User: The lone cysteine of the bacterial sulfurtransferase TusA sits in a loop at the site facing this antibody Fv. How does the starting design meet that surface?

Target: MSYSVKKVLDLRGVECPMNIIIAKKELEKLSRGDVVKIIVDFPAAKEDVPRSLQRDGHKILSITDLRDFTEIFVQV

Starting design: VH: EVQLVESGGGLVKPGGSLRLSCAASGFTFSSYFFSWVRQTPEKRLEWVATILLTNDLKYFPDSVQGRFTISRDNAKNSLYLQMNSLRAEDTAVYYCARLVFRSSRLGIDSWGQGTTVTVSS VL: DIVMTQTPLSLSVTPGQPASISCKSSQSHLYSDGINFVNWYLQKPGQSPQLLIYLTSKRASGVPDRFSGSGSGTDFTLKISRVEAEDVGVYYCLQANVLQETFGGGTKVEIK

In silico complex, binder last:
Amino acid sequence: MSYSVKKVLDLRGVECPMNIIIAKKELEKLSRGDVVKIIVDFPAAKEDVPRSLQRDGHKILSITDLRDFTEIFVQV
Amino acid sequence: EVQLVESGGGLVKPGGSLRLSCAASGFTFSSYFFSWVRQTPEKRLEWVATILLTNDLKYFPDSVQGRFTISRDNAKNSLYLQMNSLRAEDTAVYYCARLVFRSSRLGIDSWGQGTTVTVSS
Amino acid sequence: DIVMTQTPLSLSVTPGQPASISCKSSQSHLYSDGINFVNWYLQKPGQSPQLLIYLTSKRASGVPDRFSGSGSGTDFTLKISRVEAEDVGVYYCLQANVLQETFGGGTKVEIK
Repeated sequence: MSYSVKKVLDLRGVECPMNIIIAKKELEKLSRGDVVKIIVDFPAAKEDVPRSLQRDGHKILSITDLRDFTEIFVQV
Repeated sequence: EVQLVESGGGLVKPGGSLRLSCAASGFTFSSYFFSWVRQTPEKRLEWVATILLTNDLKYFPDSVQGRFTISRDNAKNSLYLQMNSLRAEDTAVYYCARLVFRSSRLGIDSWGQGTTVTVSS
Repeated sequence: DIVMTQTPLSLSVTPGQPASISCKSSQSHLYSDGINFVNWYLQKPGQSPQLLIYLTSKRASGVPDRFSGSGSGTDFTLKISRVEAEDVGVYYCLQANVLQETFGGGTKVEIK
């Protein structure tokens, strides 16, 4: 990973839409350019979380599906 | 069997600090969210803090924001509440609570026995 | 912020008679889908609260079928079809997500 990750948001066990709400709330606390790693395991979250964050103007850097969870890297 | 055991309560003067501990056993601690909930002398239940799977995600009501912090040590199966700048209205029995989601809604499925905090001059 | 208004504040019930407890949420949309749920807890004298009902109407393990929960929107009800001596204590409703947890003010149930 070439990024300095500012914060890790481990949202496993959190279902939609609360995972999206929490992610948006936590990104509001950060500065433009900060990189955040988000971890989700709810099936729809790997599509819905990045879509909603992108709609807010954040940049989705990568989405990596692992067997039991998904990692999403986002730039604020 | 799920067990949550609080400790660290006591008598403290206004402006003082106190650290509560909650020792957990009988389940996979690292897989659960936790809250502290307090019960006032008037028997009202008040939410005090929530922590998700790691120390990165913590939430508080306005009444304690900036004075209390919640933390967890997953290696020790332990949950903590650091209370600073204590006030008389913080007097209560403090419960450690295990949280579960049920169809996207949060609930408490297990409570500890409580530890009493008294803030008095 | 959500306020959960719980009524009555106390009940004095003849053994074997029914009891009903109401919990009303000040906010109709805690969740984006517009569907609210409450949990119900009983705190027996000298004990910690214990879960009775989750998801508004589902009984927790070991809870007798004389306890039932119902409701939708902002209005929720816990019913005890026949109150027994072991049912005395304070009942609380809870509505919560990870950002906030709000309890009703409690209903004390006593046997007359």

Reply: All structures and outcomes here come from computation, not experiment. H: and L: mark the binder's heavy and light chains, each numbered sequentially; target residues have no prefix. CDR-H2 lies along Leu9 to Arg12 and reaches Glu26, CDR-H3 meets the Val14 to Cys16 loop, and CDR-L3 rests on the helix bearing Met18, Ile22 and Lys25.

User: Relative to the start, is H:Leu57Ser/H:Phe101Leu a tighter or a looser binder?

Reply: Looser, by prediction. H:Leu57 packs against Leu9, Leu11 and Glu26, whereas serine only grazes the strand, and H:Leu101 loses the phenylalanine's contact with Val14. H:Ser104 also drops two hydrogen bonds. The smaller side chains probably bury too little nonpolar surface.

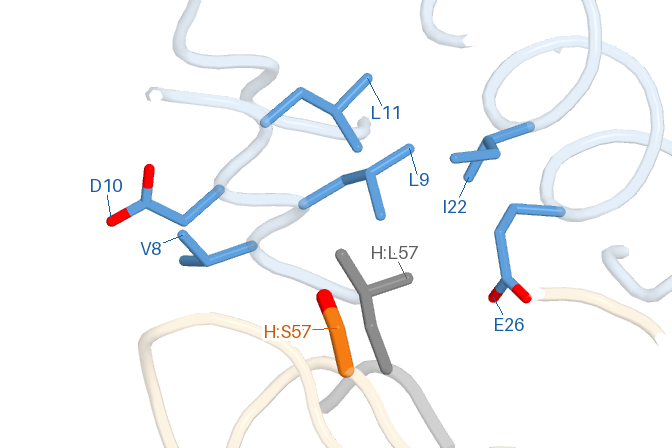
H:Leu57Ser is shown near Leu9, Leu11 and Glu26, with the old side chain gray, the new one orange and target residues blue. Each close-up shows one of several predicted models, with close polar atoms joined by dashes; only those that persist from model to model count as bonds in the text.

User: Would H:Leu53Arg/H:Asp56Tyr be a stronger or a weaker candidate?

Reply: Far weaker, the predictions say. H:Arg53 keeps leucine's contacts with Asp10 and Arg12 but brings its positive charge close to that arginine. Repulsion may outweigh the fuller contact H:Tyr56 makes with Lys7 and Val8, though neither mutation is tested alone.

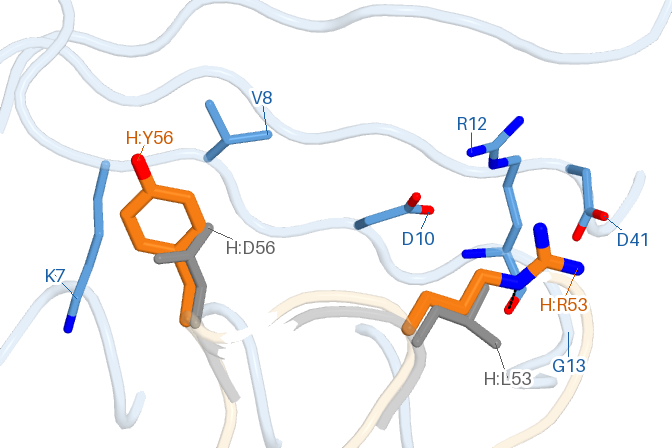
H:Leu53Arg/H:Asp56Tyr is shown with Lys7, Val8, Asp10 and Arg12.

User: Could H:Phe33Leu/H:Tyr59Asp give a tighter hold?

Reply: No, a much looser hold is predicted. The mutant has no reliable placement, so its contacts are unknown. It removes the ring against Val14 and replaces a hydrogen-bond donor to Glu26 with a potentially repulsive carboxylate.

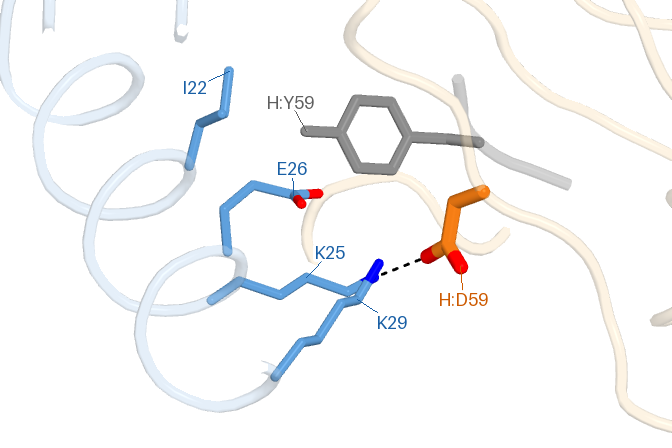
H:Tyr59Asp is shown with Ile22, Lys25 and Glu26.

User: Is H:Asp56Gly/H:Ser104Ile tighter or looser?

Reply: Far looser, as modelled. H:Ser104 hydrogen-bonds to Glu15 and the Cys16 backbone, while isoleucine, lacking a hydroxyl, merely brushes Val14 and Ile22. H:Gly56, like the aspartate, makes little contact. Packing on Val14 and Met18 also disappears elsewhere, suggesting wider disruption.

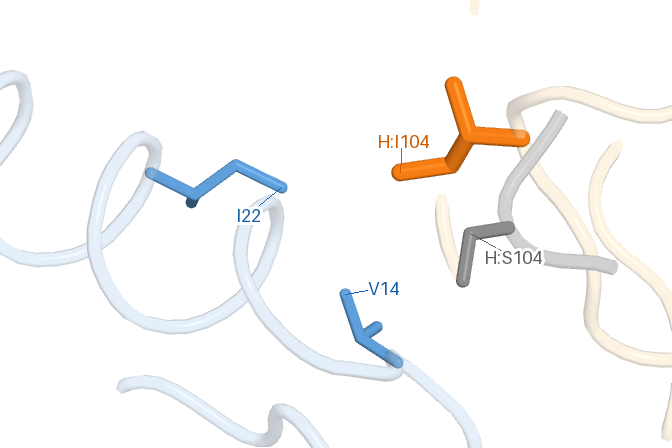
H:Ser104Ile is shown near Val14 and Ile22, with the old binder overlaid on the new pose.

User: Would L:Gly34Leu/L:Val98Leu be stronger or weaker?

Reply: Stronger, by prediction, and it becomes the running best. L:Leu34 reaches Pro17, where glycine has no steady contact, and L:Leu98 keeps Ile22 while trading Met18 for Val14. L:Tyr31 also gains Ile21. Broader nonpolar coverage plausibly outweighs the loss of H:Ser104's bond to Cys16.

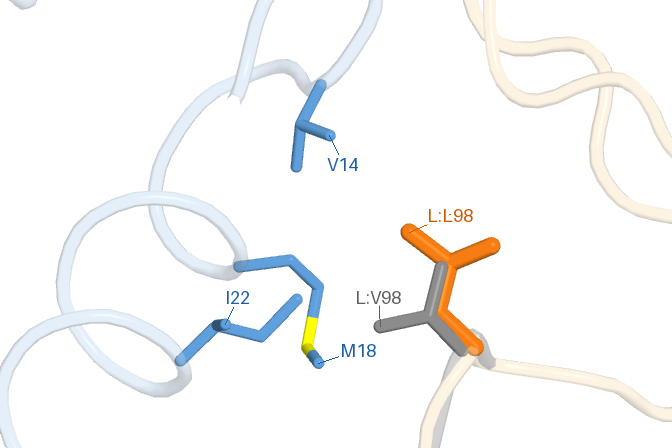
L:Val98Leu is shown with Val14, Met18 and Ile22.

User: Could adding H:Leu53Pro/H:Asp56Tyr tighten the hold?

Reply: No, the computed hold is looser. H:Leu53 lies against Asp10 and Arg12, and H:Asp56 now makes a backbone hydrogen bond with Lys7; neither replacement keeps a steady contact. The binder shifts, perhaps because proline constrains CDR-H2, and new Ile22 contacts apparently fail to compensate.

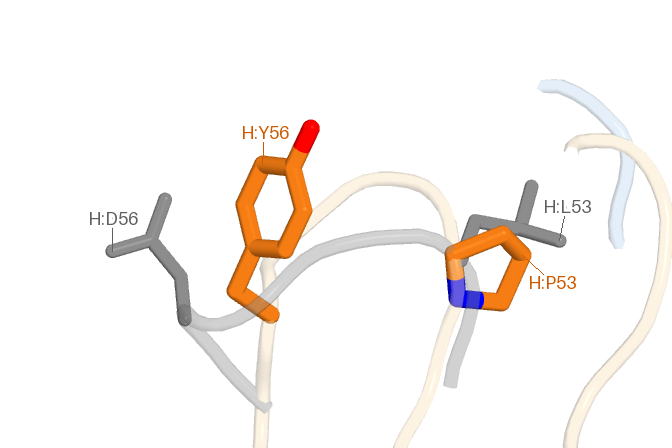
H:Leu53Pro/H:Asp56Tyr is shown with the old binder overlaid on the new pose.

User: Relative to the running best, is H:Phe101Trp/L:Leu98Pro tighter or looser?

Reply: Looser, in the prediction. Tryptophan covers Val14 and Met18 just as phenylalanine does. Proline keeps Ile22 but exchanges Val14 for Met18, and neighboring L:Leu99 moves from Lys25 to Ile22, hinting at a less suitable CDR-L3 shape.

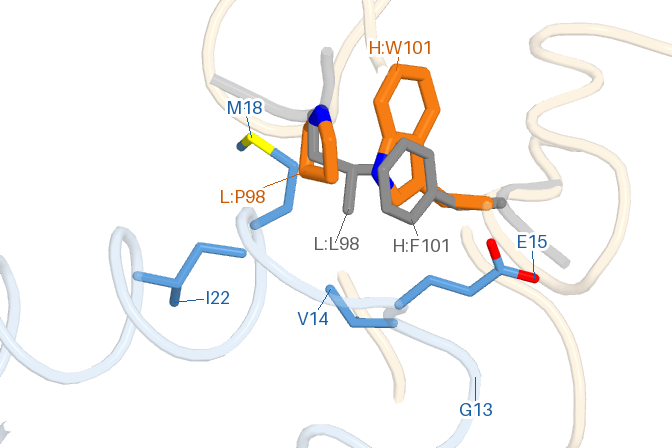
H:Phe101Trp/L:Leu98Pro is shown with Val14, Met18 and Ile22.

User: Would H:Leu53Val/L:Leu99Ser be a stronger or a weaker candidate?

Reply: Much weaker, as computed, with no dependable pose. The original leucines touch Asp10 and Arg12 from the heavy chain and Met18 and Lys25 from the light. Shortening both may remove support at two separate places.

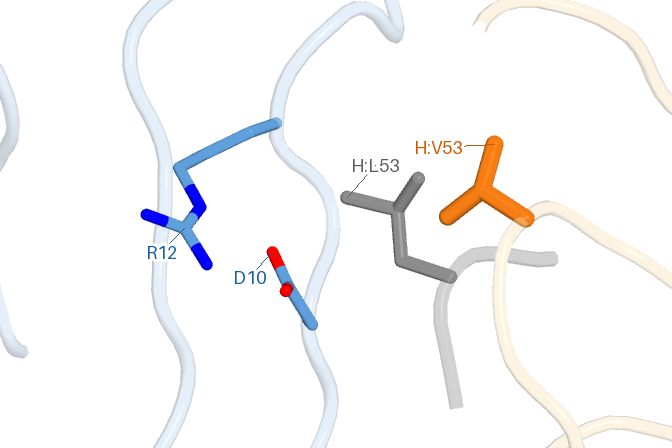
H:Leu53Val is shown with Asp10 and Arg12.

User: Could L:Leu34Met/L:Leu98Glu give a tighter hold?

Reply: No, a looser one is expected. Methionine retains the Pro17 contact, but glutamate leaves Val14 and Ile22 for Ile21. A charged group probably suits this hydrophobic patch poorly.

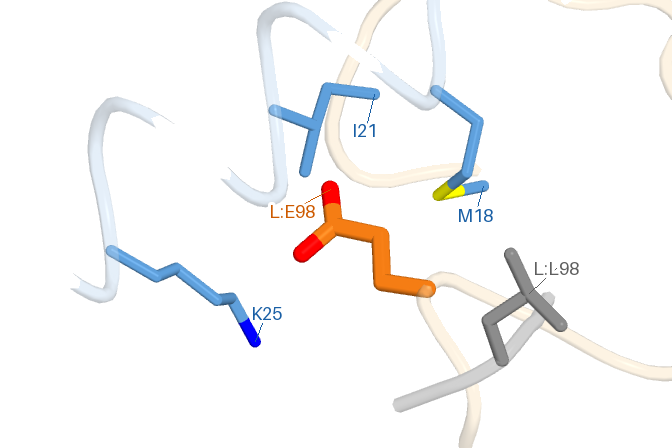
L:Leu98Glu is shown near Met18, Ile21 and Lys25, with the old binder overlaid on the new pose.

User: Is H:Ser104Arg/L:Asn97Trp a tighter or a looser binder?

Reply: Looser, by prediction. Arginine preserves the backbone hydrogen bond with Glu15 and packs against it, but H:Ser103 loses its own bond there. Tryptophan only skims Met18, where asparagine packs, and L:Leu98 loses Val14 and Ile22. The added bulk may unseat its neighbors.

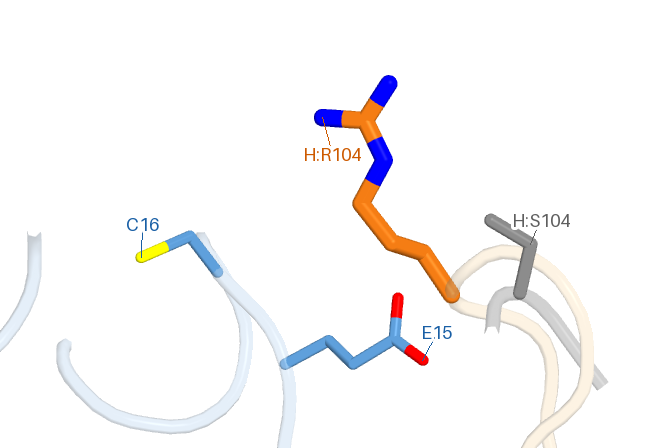
H:Ser104Arg is shown with Glu15 and Cys16.

User: Would L:Tyr31Asn/L:Leu34Lys be stronger or weaker?

Reply: Neither; it is predicted to be about equivalent, so the running best stays. The contacts with Ile21 and Pro17 both vanish, suggesting they are dispensable. That hints that L:Val98Leu matters more than L:Gly34Leu in the earlier gain, without isolating it.

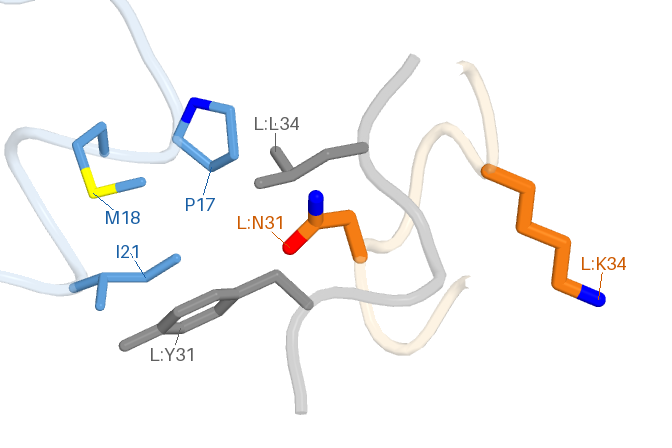
L:Tyr31Asn/L:Leu34Lys is shown with Pro17, Met18 and Ile21.

User: Could L:Asn97Phe/L:Leu98Phe tighten the hold?

Reply: No, the modelled hold loosens. L:Phe97 loses Met18, and L:Phe98 gives up Val14 and Ile22 for a glancing touch on Met18. Hydrophobicity alone seems insufficient, as the rings may not fit.

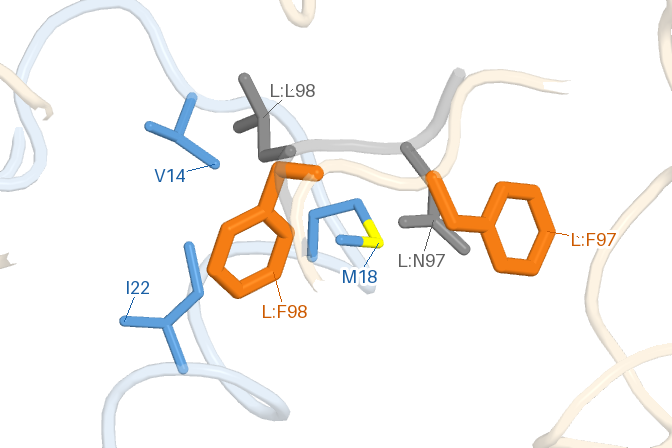
L:Asn97Phe/L:Leu98Phe is shown with Val14, Met18 and Ile22.

User: Is H:Thr54Ser/H:Asp56Thr tighter or looser?

Reply: Tighter, by prediction, making it the new running best. H:Thr54 only grazes Val8 and Asp10, whereas serine hydrogen-bonds to Asp10. H:Thr56 leaves Lys7 to pack against Val8 and Asp10 and bond to the Asp10 backbone. H:Leu57 gains Ile22, while H:Leu53 loses Asp10. Small, neutral hydroxyl side chains plausibly suit both the strand's backbone and its carboxylate.

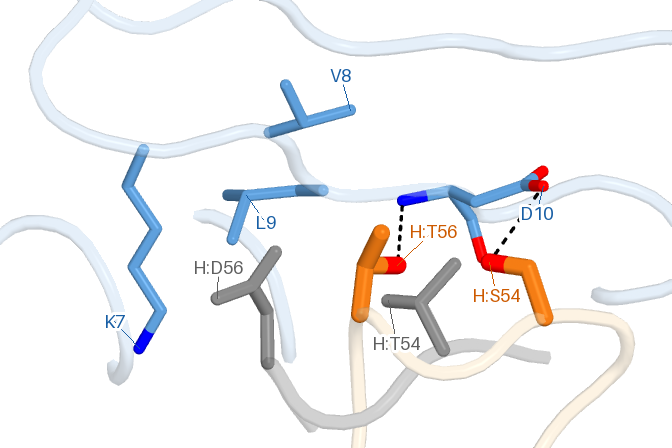
H:Thr54Ser/H:Asp56Thr is shown along Lys7 to Asp10.

User: Would adding H:Tyr59Asn/L:Leu98Ile make a stronger or a weaker candidate?

Reply: Weaker, the predictions suggest. Isoleucine keeps Val14 and Ile22 and adds Met18, but asparagine loses the tyrosine's hydrogen bond to Glu26. Its shorter reach is the likelier cause, though the mutations come together.

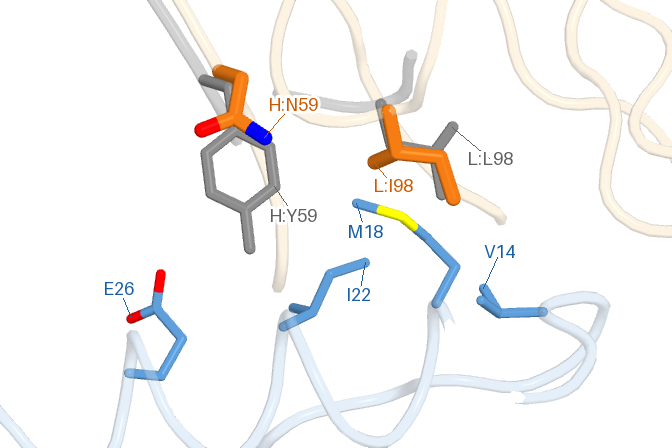
H:Tyr59Asn/L:Leu98Ile is shown with Val14, Met18, Ile22 and Glu26.

User: Could H:Phe33Trp/H:Tyr59Pro give a tighter hold?

Reply: No, a far looser hold is computed, with no trustworthy pose to explain it. Tryptophan might crowd Gly13 and Val14, where phenylalanine rests, and proline cannot donate the hydrogen bond to Glu26.

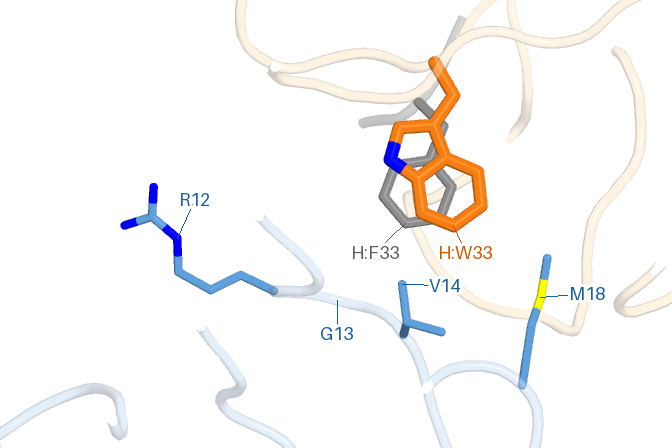
H:Phe33Trp is shown with Arg12, Gly13, Val14 and Met18.

User: Relative to the running best, is H:Phe33Leu/H:Thr56Ser tighter or looser?

Reply: Looser, as modelled. Leucine loses the ring's contacts with Gly13 and Val14. Serine bonds to the Val8 and Asp10 backbones but lacks threonine's packing, and H:Leu57 loses Ile22. The extra hydrogen bond apparently cannot replace that packing.

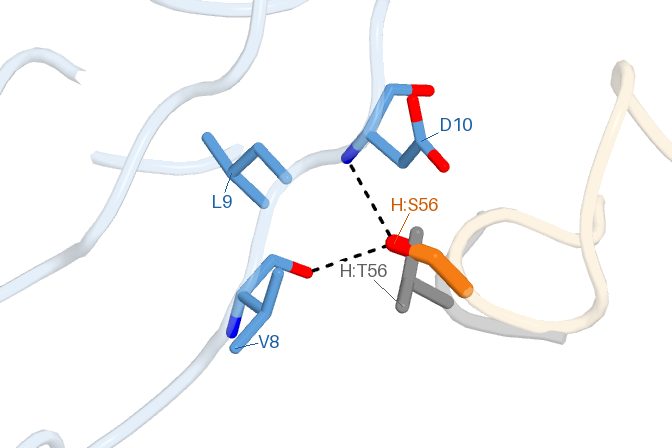
H:Thr56Ser is shown with Val8, Leu9 and Asp10.

User: Which design is best overall?

Reply: The one carrying H:Thr54Ser/H:Asp56Thr/L:Gly34Leu/L:Val98Leu. It is predicted to bind far better than the start, with a confidently modelled interface.

Final design: VH: EVQLVESGGGLVKPGGSLRLSCAASGFTFSSYFFSWVRQTPEKRLEWVATILLSNTLKYFPDSVQGRFTISRDNAKNSLYLQMNSLRAEDTAVYYCARLVFRSSRLGIDSWGQGTTVTVSS VL: DIVMTQTPLSLSVTPGQPASISCKSSQSHLYSDLINFVNWYLQKPGQSPQLLIYLTSKRASGVPDRFSGSGSGTDFTLKISRVEAEDVGVYYCLQANLLQETFGGGTKVEIK

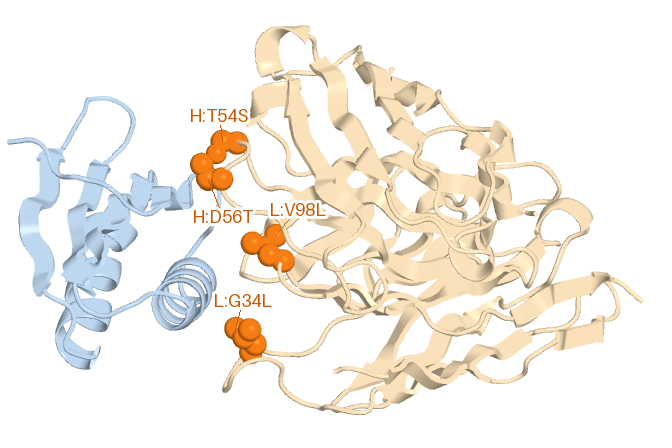
The whole final complex is shown with the target pale blue, the binder pale orange and the side chains that differ from the start as orange spheres.

User: What does this target want from a binder?

Reply: The predictions favor well-fitted nonpolar side chains over Val14, Met18 and Ile22: the rings of H:Phe33 and H:Phe101, with L:Leu98 and L:Leu99. Along the strand, they favor the small hydroxyl residues H:Ser54 and H:Thr56 at Asp10, flanked by H:Leu53 against Arg12 and H:Leu57 against Leu9 and Leu11. H:Tyr59 supplies a long hydrogen-bond donor to Glu26, and CDR-H3 keeps a backbone bond with Glu15. The CDR-L1 contacts look more forgiving.

Because the mutations are paired, these preferences are inferences. They argue against positive charge beside Arg12, acidic residues facing Glu26 or the hydrophobic patch, prolines at contact positions, large rings replacing L:Asn97 or L:Leu98, and shortening the leucines of CDR-H2 and CDR-L3.